The surface that this binder covers on HypC, a hydrogenase assembly protein from candidate division MSBL1, combines a hydrophobic patch on the strands with a short helix and nearby loops bearing polar and charged groups. The binder is an 86-residue helical miniprotein. All structures and effects on binding described here are a prediction model's presumably reasonable guesses, and none has been measured.

Target sequence: MCLAIPGKIIEVEGNKAVADFKGLEKGVRIDPLGEGVEPGDYILSHAGFAIQSIPEEEAQKTLDKFDEILKEGPEVAVG

Starting binder: SSLREIKAMAERIIREAPGISLRELYRAVDELYRVVHRWLRRHGPRKKTERARGLKDMLEVARKNFDRMLMVVAAKSLKRFAEKNQ

Predicted complex (target, then binder):
């Protein structure tokens, strides 16, 4: 619905991972994605769960949009 | 309390979610949670059941927060889990 900041997976242990959301490192549960989540993957999170993986190109487009918004002002709509 | 039952309940939730109220969805998810819980008790803690335990936790979070999107995502994930492990 709203523009969400993608997370980049940094490390994975079991059903948990640490992801970087534009400089904020947070734990996420990766149970919804199943096997095969690896460092470097991009995900969208909801309620502490990685609910979707997305291609790097799509993630980068979204991250570039956030960079543009931050340059224009302090108030940013985040979904 | 079988994987077939889990799959069938999850499929119904996925199919019906767009057309039912949050209250109705909550009730269906609560039932799925109970079936998954019983299945886990029967099969015990194992590496094979680790993902299912996480998906049960996801159902619980979805229930407590009345989170329609998380309810549907959890059902989809449980359907896939049941299909893979039958």
């Amino acid at each position: 619905m709203c523009l969400a900041i993608p997370g980049k997976i940094i490390e994975v242990e079991g059903n948990k991972a640490v992801a970087d959301f534009k400089g904020l490192e947070k734990g996420v549960r990766i149970d919804p994605l199943g096997e095969g989540v690896e460092p470097g993957d991009y995900i969208l999170s909801h309620a502490g769960f990685a609910i979707q993986s997305i291609p790097e190109e799509e993630a980068q487009k979204t991250l570039d949009k956030f960079d543009e918004i931050l340059k224009e002002g302090p108030e940013v709509a985040v979904g | 309390s079988s994987l077939r039952e889990i799959k069938a309940m999850a499929e119904r939730i996925i199919r019906e979610a767009p057309g039912i109220s949050l209250r109705e969805l909550y009730r269906a998810v609560d039932e799925l949670y109970r079936v998954v819980h019983r299945w886990l008790r029967r099969h015990g803690p194992r590496k094979k059941t680790e993902r299912a335990r996480g998906l049960k936790d996801m159902l619980e979070v979805a229930r407590k927060n009345f989170d329609r999107m998380l309810m549907v995502v959890a059902a989809k994930s449980l359907k896939r889990f049941a299909e893979k492990n039958q």

At the start, the binder's third helix lies across the target's Arg29, Asp31, Pro32, Gly34 and Phe49. Its fourth helix covers the target's His46, Phe49 and Ile51, with further links to Pro32 and Glu35. All mutations are in the binder, and each design is built on and compared with the running best, initially this starting sequence.

What happens when Asp57Phe replaces an acid in the third helix with an aromatic ring? Predicted binding is about unchanged. Asp57 forms a salt bridge with the target's Arg29, whereas the ring rests against both Arg29 and Phe49, and the binder's Leu70 gains contact with the target's Ala47. The new packing may offset the lost charge pair. The starting design remains the running best.

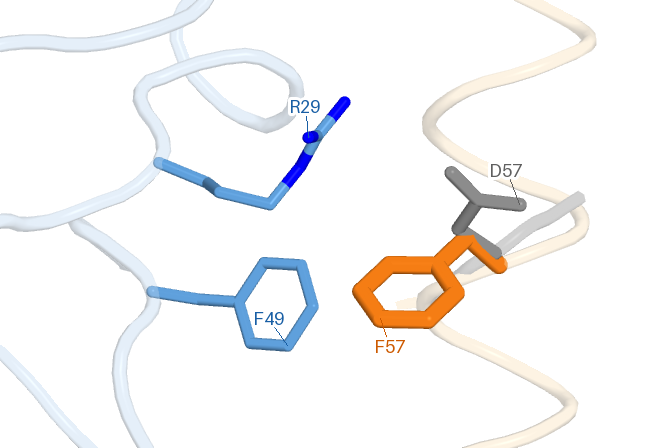
Asp57Phe beside the target's Arg29 and Phe49, with the old side chain gray, the new one orange and target residues blue. The close-ups each come from a single predicted structure, whose polar contacts are dashed; the text goes by what most predictions agree on, which may be fewer bonds.

How does Arg51Gln, which removes a positive charge from the same helix, fare? It is predicted to strengthen binding. Like arginine, glutamine hydrogen-bonds to the backbone of the target's Asp31 and touches Gly34, so the charge seems unnecessary there. Elsewhere, the binder's Leu70 reaches the target's Ala47, and its Asp67 loses packing against His46 while keeping a hydrogen bond to it. These small shifts do not clearly explain the gain. This design becomes the running best.

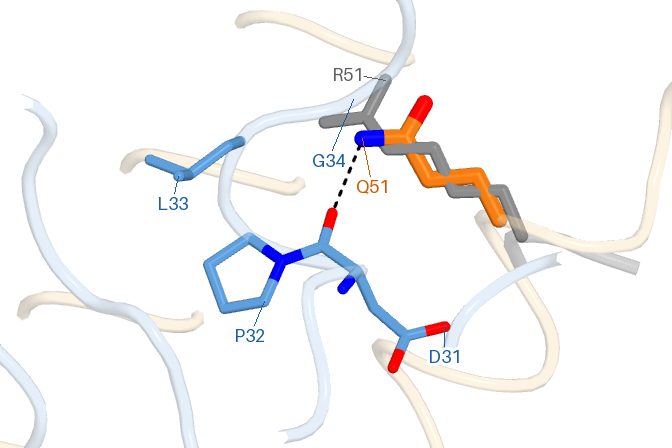
Arg51Gln with the target's Asp31, Pro32, Leu33 and Gly34.

What comes of introducing rings in both the third and fourth helices, with Glu50Tyr and Leu70Phe? Together they are predicted to strengthen binding greatly. Glu50 only grazes the target's Gly14, Asn15 and Asp31. Tyrosine hydrogen-bonds to the Gly14 backbone and lies against Asn15, Asp31, Gly34 and Glu35, plausibly filling space while removing an acid from an acidic neighborhood. Phe70 keeps leucine's contacts with the target's His46 and Ala47 and also meets Phe49, an aromatic partner.

Around them, the binder's Gln51 moves its hydrogen bond from the target's Asp31 backbone to that of Pro32 and settles against Pro32 and Leu33. The binder's Leu55 and Met69 lose touch with Asp31 and His46, respectively. The credit cannot be divided between the two mutations, and both join Arg51Gln in the running best.

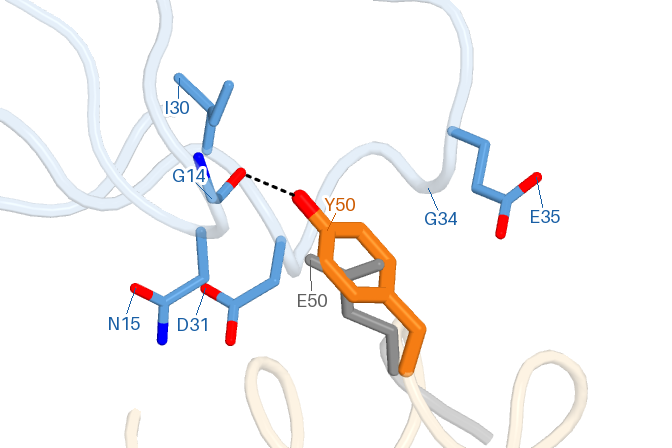
Glu50Tyr near the target's Gly14, Asn15, Asp31, Gly34 and Glu35, with the old binder laid onto the new pose.

Does lengthening an acid by one carbon, with Asp57Glu, matter? Binding is predicted to stay much the same. Glutamate keeps the salt bridge with the target's Arg29 and the contact with Phe49, though it no longer lies along Arg29 as Asp57 now does. Either length appears able to pair the charges, and Asp57 stays.

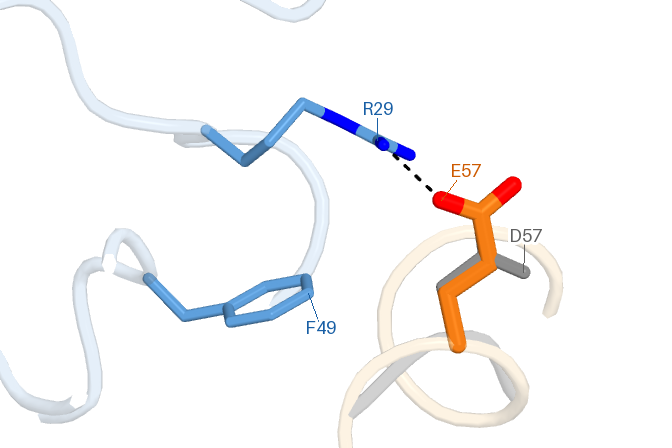
Asp57Glu with the target's Arg29 and Phe49.

What does an extra methylene in the fourth helix, Val73Ile, do? It makes little difference to predicted binding. Both branched hydrophobic side chains touch the target's Ile51, and the larger finds no new partner. The running best is unchanged.

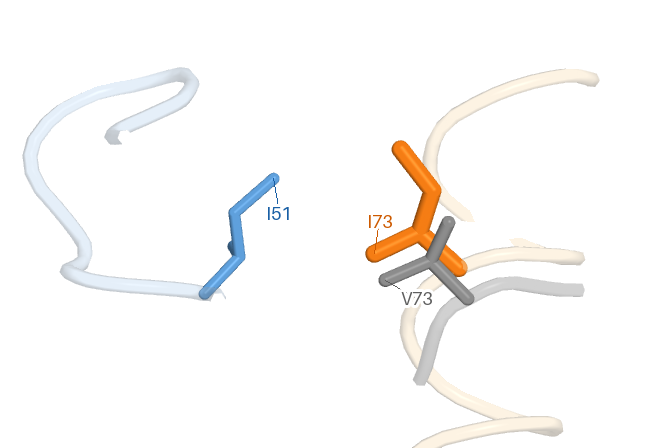
Val73Ile beside the target's Ile51.

And if Val73Ile is combined with Leu78Ile, farther along that helix? Again the prediction is essentially level. Ile73 still meets the target's Ile51, while neither side chain at binder position 78 makes lasting contact with the target. Neither mutation is kept.

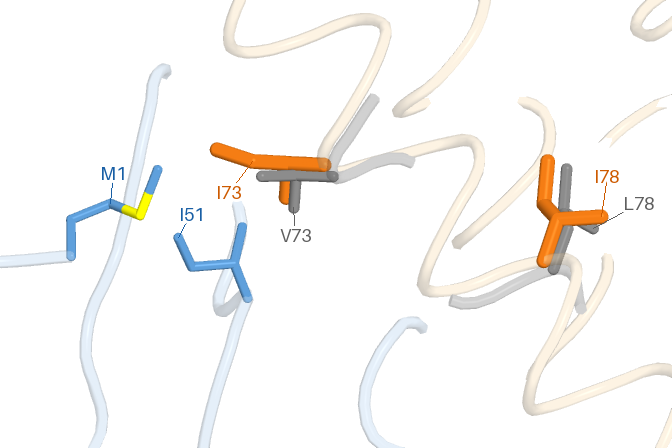
Val73Ile and Leu78Ile, with the target's Met1 and Ile51.

What is the effect of Phe70Ile, a hydrophobic exchange in the fourth helix? It is predicted to weaken binding sharply. Phe70 lies against the target's His46, Ala47 and Phe49, but with isoleucine the binder cannot be placed reliably, so its new contacts are unknown. Greasiness alone seems insufficient, perhaps because a short, branched side chain cannot cover what a flat ring does. Phe70 stays.

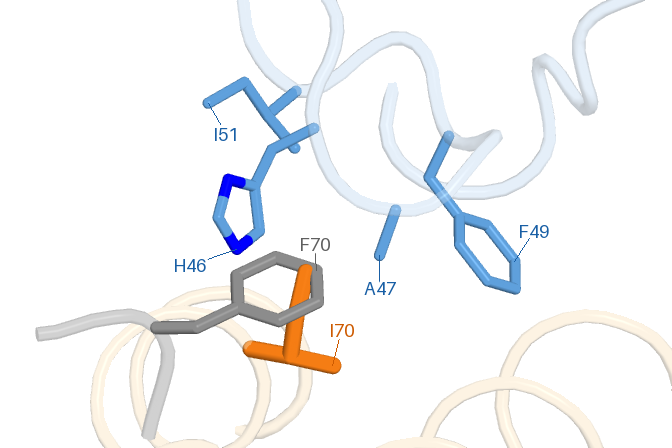
Phe70Ile among the target's His46, Ala47, Phe49 and Ile51.

How about Phe70Tyr together with Asp67Lys, in the loop before the fourth helix? The pair is expected to weaken binding greatly, and no dependable complex emerges. Lysine reverses the charge of a residue that hydrogen-bonds to the target's His46, while tyrosine adds a hydroxyl to the ring beside His46, Ala47 and Phe49. Either could be responsible, and both are discarded.

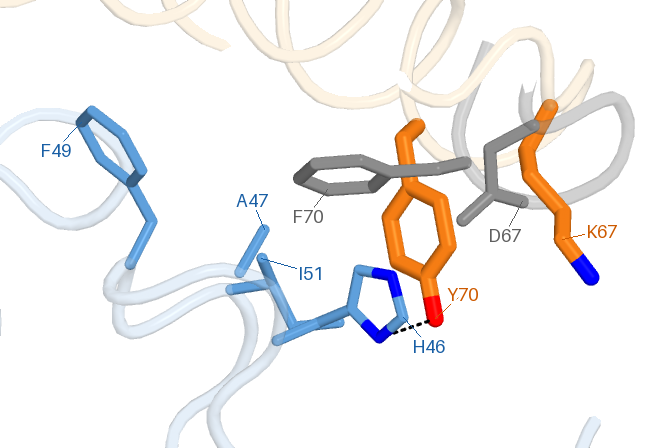
Phe70Tyr and Asp67Lys, with the target's His46, Ala47, Phe49 and Ile51.

What follows from Gln51Lys and Asp57Tyr, both in the third helix? Much weaker binding is predicted, with the binder's position left uncertain. The mutations replace Gln51's amide, bonded to the target's Pro32 backbone, and Asp57's salt bridge with Arg29. Earlier designs accommodate a positive charge at binder position 51 and a ring at 57, so neither is an obvious culprit. The running best stands.

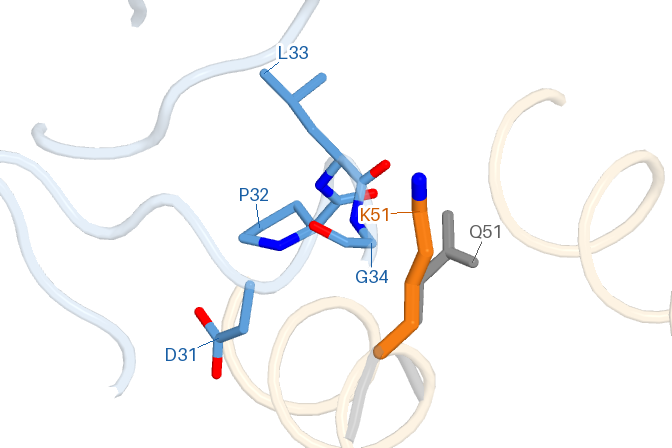
Gln51Lys near the target's Asp31, Pro32, Leu33 and Gly34, with the variant laid onto the earlier design's pose.

How does that helix respond to Lys47His and Gly54Pro? They are predicted to weaken binding severely, and the model finds no trustworthy arrangement. The binder's Lys47 forms a salt bridge with the target's Glu35, which a shorter, mostly neutral histidine would struggle to keep. Gly54 makes a backbone hydrogen bond to the target's Asp31, and proline lacks a backbone NH and tends to bend helices. Both are plausible causes, and neither mutation is retained.

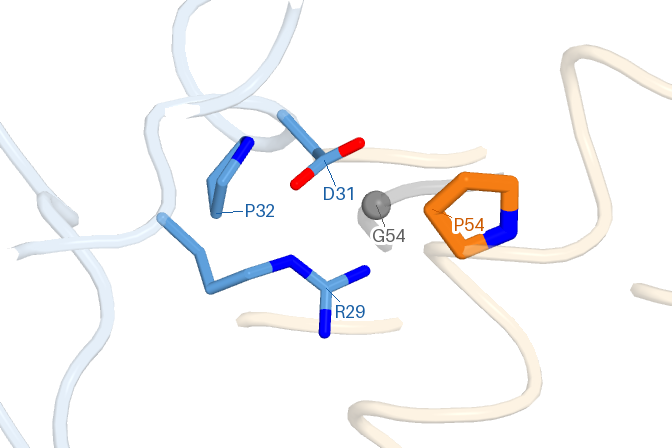
Gly54Pro with the target's Arg29, Asp31 and Pro32.

What if Asp57Asn keeps the side chain's shape but removes its charge? Predicted binding weakens greatly. Asparagine still touches the target's Phe49 but loses both the salt bridge and the packing with Arg29. Since glutamate is tolerated here, as is phenylalanine in the starting design, the position may need to engage Arg29 somehow, by charge or with a broad ring. Asp57 is kept.

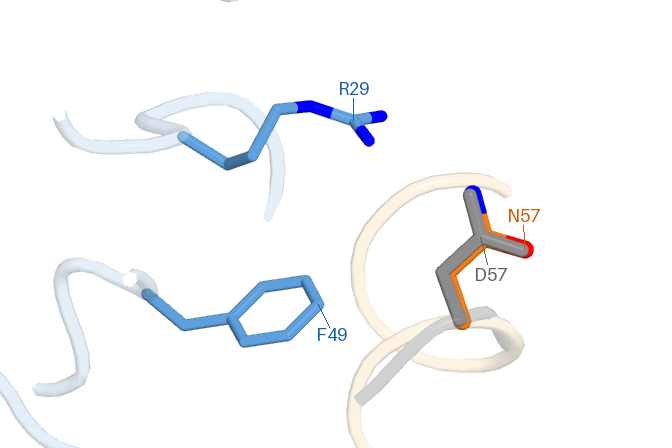
Asp57Asn beside the target's Arg29 and Phe49.

What does Met58Phe, one residue along, bring? It is predicted to weaken binding heavily, leaving no convincing placement of the binder. Met58 nestles among the target's Pro32, Phe49 and Ile51. A flexible chain can probably follow that surface where a rigid, wider ring cannot, and methionine stays.

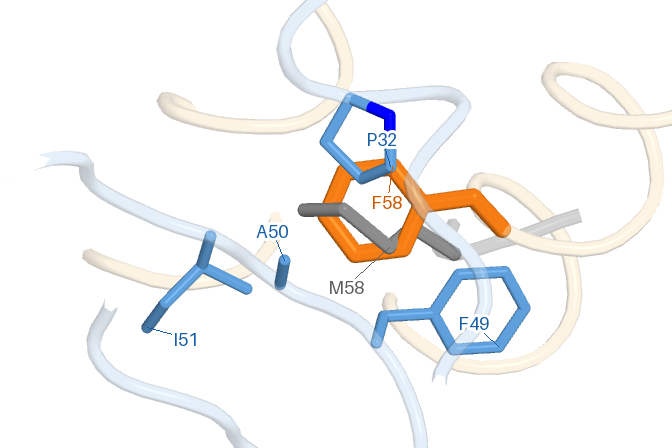
Met58Phe among the target's Pro32, Phe49, Ala50 and Ile51.

How does a longer acid in the loop, Asp67Glu, compare? Binding is predicted to become far weaker. Asp67 hydrogen-bonds to the target's His46, and the glutamate design gives no reliable structure of the complex. The charge is the same, so reach or the shape of the loop may be what matters. The mutation is dropped.

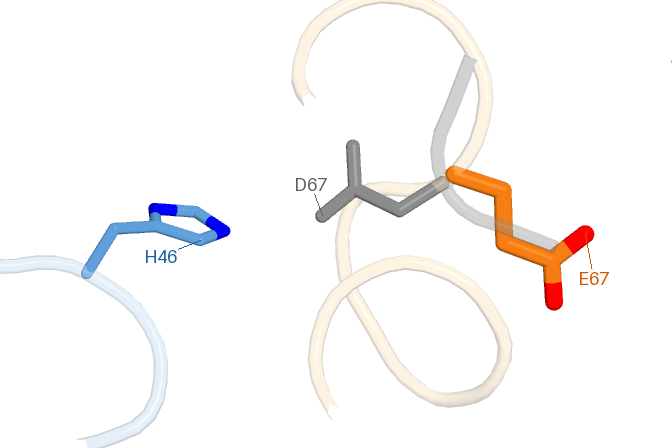
Asp67Glu near the target's His46, with the variant laid onto the earlier design's pose.

What happens when Asp57Tyr is paired with Phe70Asn? This design is predicted to weaken binding by a wide margin. Tyr57 lies against the target's Arg29 and Phe49 without a salt bridge. Asn70 hydrogen-bonds to the target's His46 backbone but gives up the ring's packing with His46, Ala47 and Phe49.

The binder also shifts: its Tyr50 now merely touches the target's Gly14 and leaves Asp31 and Gly34, while its Gln51 and Leu55 regain contact with Asp31. Losing Phe70 is a plausible cause, given Phe70Ile, but Asp57Tyr is never tested alone. Neither is carried forward.

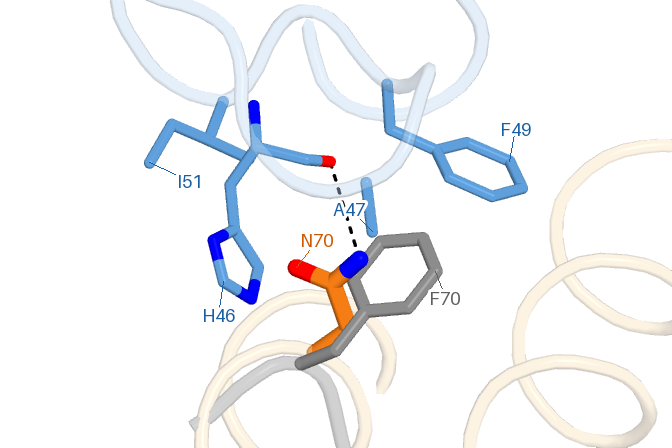
Phe70Asn with the target's His46, Ala47, Phe49 and Ile51, the old binder laid onto the new pose.

Do Met9Leu and Val35Ala, in the binder's first and second helices, have any effect? They leave predicted binding about where it is. Neither position has a persistent contact with the target before or after, which probably explains the indifference. The running best stays as it is.

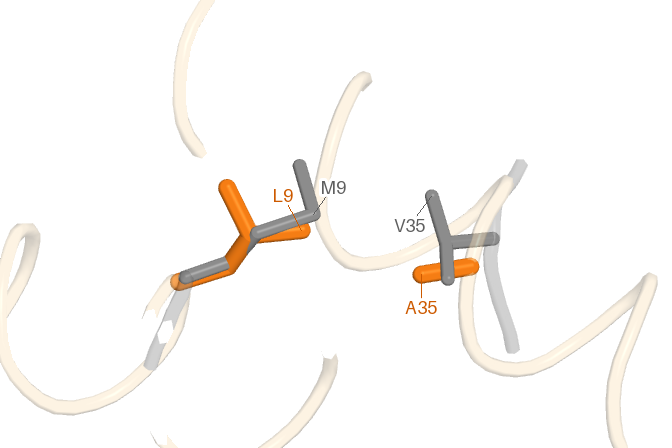
Met9Leu and Val35Ala, with no target residue near enough to be drawn.

What about exchanging the smallest residue for the largest, with Gly54Trp? A steep weakening of binding is predicted, and the binder's placement becomes unreliable. Gly54 brings the third helix close enough for its backbone to bond with the target's Asp31. A bulky indole would likely force the two apart, and glycine is retained.

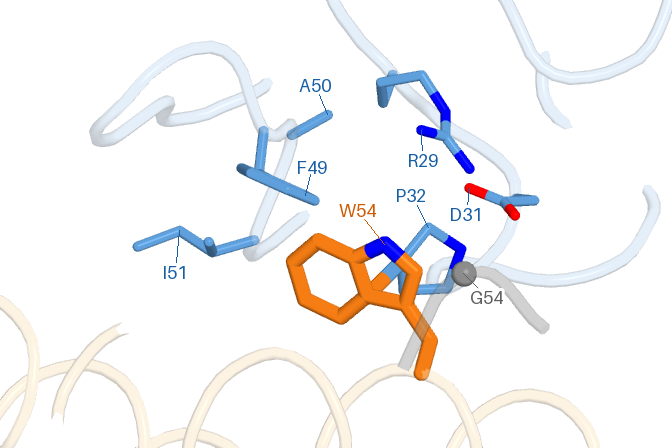
Gly54Trp with the target's Arg29, Asp31, Pro32 and Phe49.

How does the neighboring position take a ring, with Leu55Phe? No appreciable change in binding is predicted. Phenylalanine touches the target's Pro32 just as leucine does. Meanwhile the binder's Gln51 loses contact with the target's Leu33, and its Met58 and Val73 with Ile51. There appears to be room for the ring but no net benefit, so Leu55 stays.

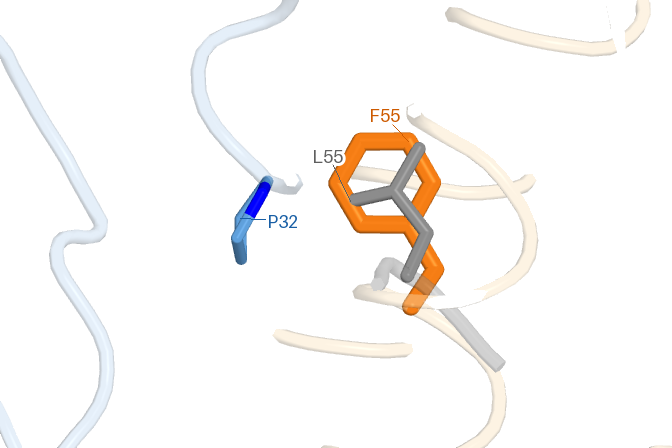
Leu55Phe beside the target's Pro32.

What results from placing Gly54Arg alongside Asp57Glu? The combination is predicted to weaken binding drastically, with no credible model of the complex. Asp57Glu alone keeps the salt bridge to the target's Arg29 and changes little, so suspicion falls on Gly54Arg. Although arginine could in principle pair with the target's Asp31, it probably crowds the close backbone approach that glycine permits. Both are set aside.

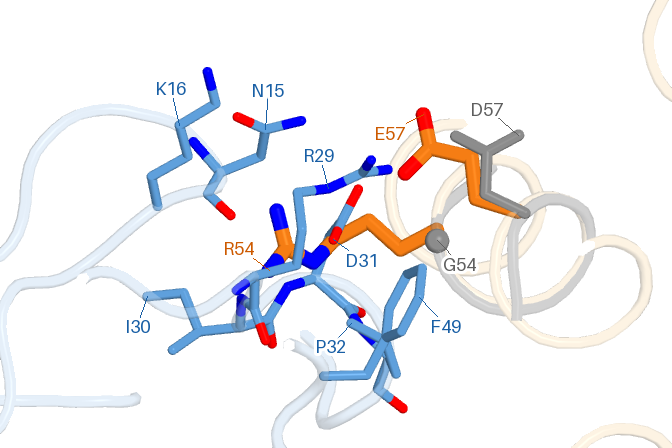
Gly54Arg and Asp57Glu near the target's Arg29, Asp31, Pro32 and Phe49, with the variant laid onto the earlier design's pose.

How do Lys47Arg and Tyr50His, a turn apart in the third helix, fare? They are predicted to weaken binding. Arginine preserves the salt bridge with the target's Glu35 but not lysine's packing against it. Histidine still touches the target's Asn15 and Asp31, yet loses tyrosine's hydrogen bond to Gly14 and its contacts with Gly34 and Glu35. The smaller ring probably falls short, though the two effects cannot be separated. Neither is adopted.

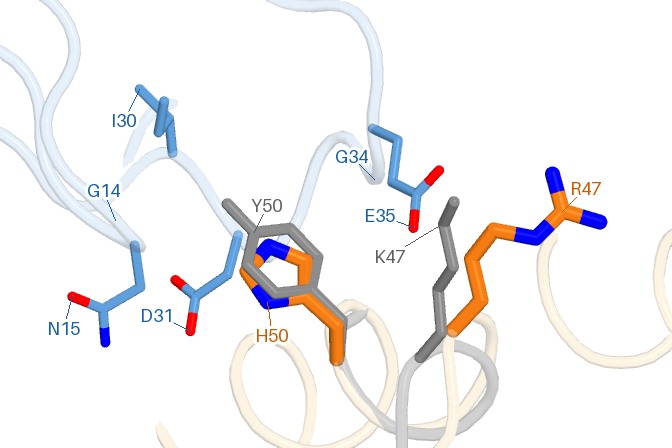
Tyr50His and Lys47Arg, with the target's Gly14, Asn15, Asp31, Gly34 and Glu35.

The best design overall carries Glu50Tyr, Arg51Gln and Leu70Phe. It has a confidently modelled interface and is predicted to bind far more strongly than the starting design.

Final binder: SSLREIKAMAERIIREAPGISLRELYRAVDELYRVVHRWLRRHGPRKKTYQARGLKDMLEVARKNFDRMFMVVAAKSLKRFAEKNQ

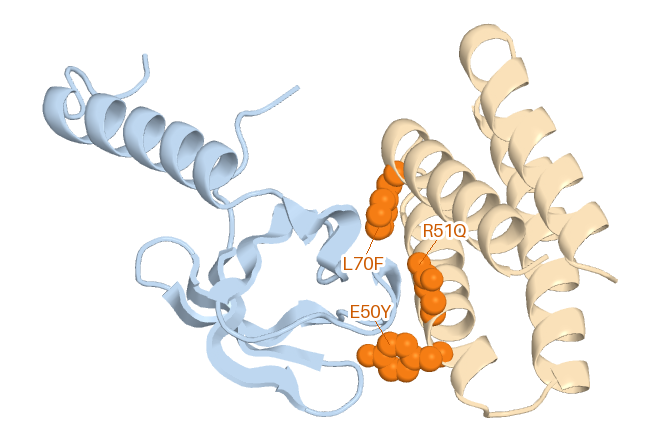
The whole final complex, with the target pale blue, the binder pale orange and the side chains that differ from the start as orange spheres.

Against HypC, the predictions favor a binder that covers the hydrophobic patch while following the neighboring backbone closely. On the patch, they favor phenylalanine at binder position 70, facing the target's His46, Ala47 and Phe49, and flexible methionine at 58, among Pro32, Phe49 and Ile51. The binder's Val61, Leu55 and Val73 complete this cover, with slightly larger side chains tolerated at 55 and 73. Along the target's short helix and loops, they favor tyrosine at 50 reaching Gly14, glutamine at 51 bonding to the Pro32 backbone, and glycine at 54 next to Asp31.

The favored polar partners are an acid at binder position 57 for the target's Arg29, aspartate specifically at 67 for His46, and a positive side chain at 47 for Glu35, although that last position is never varied alone. The predictions argue against bulk or proline at 54, a rigid ring at 58, a small neutral amide at 57, a longer side chain at 67, and giving up the phenylalanine at 70.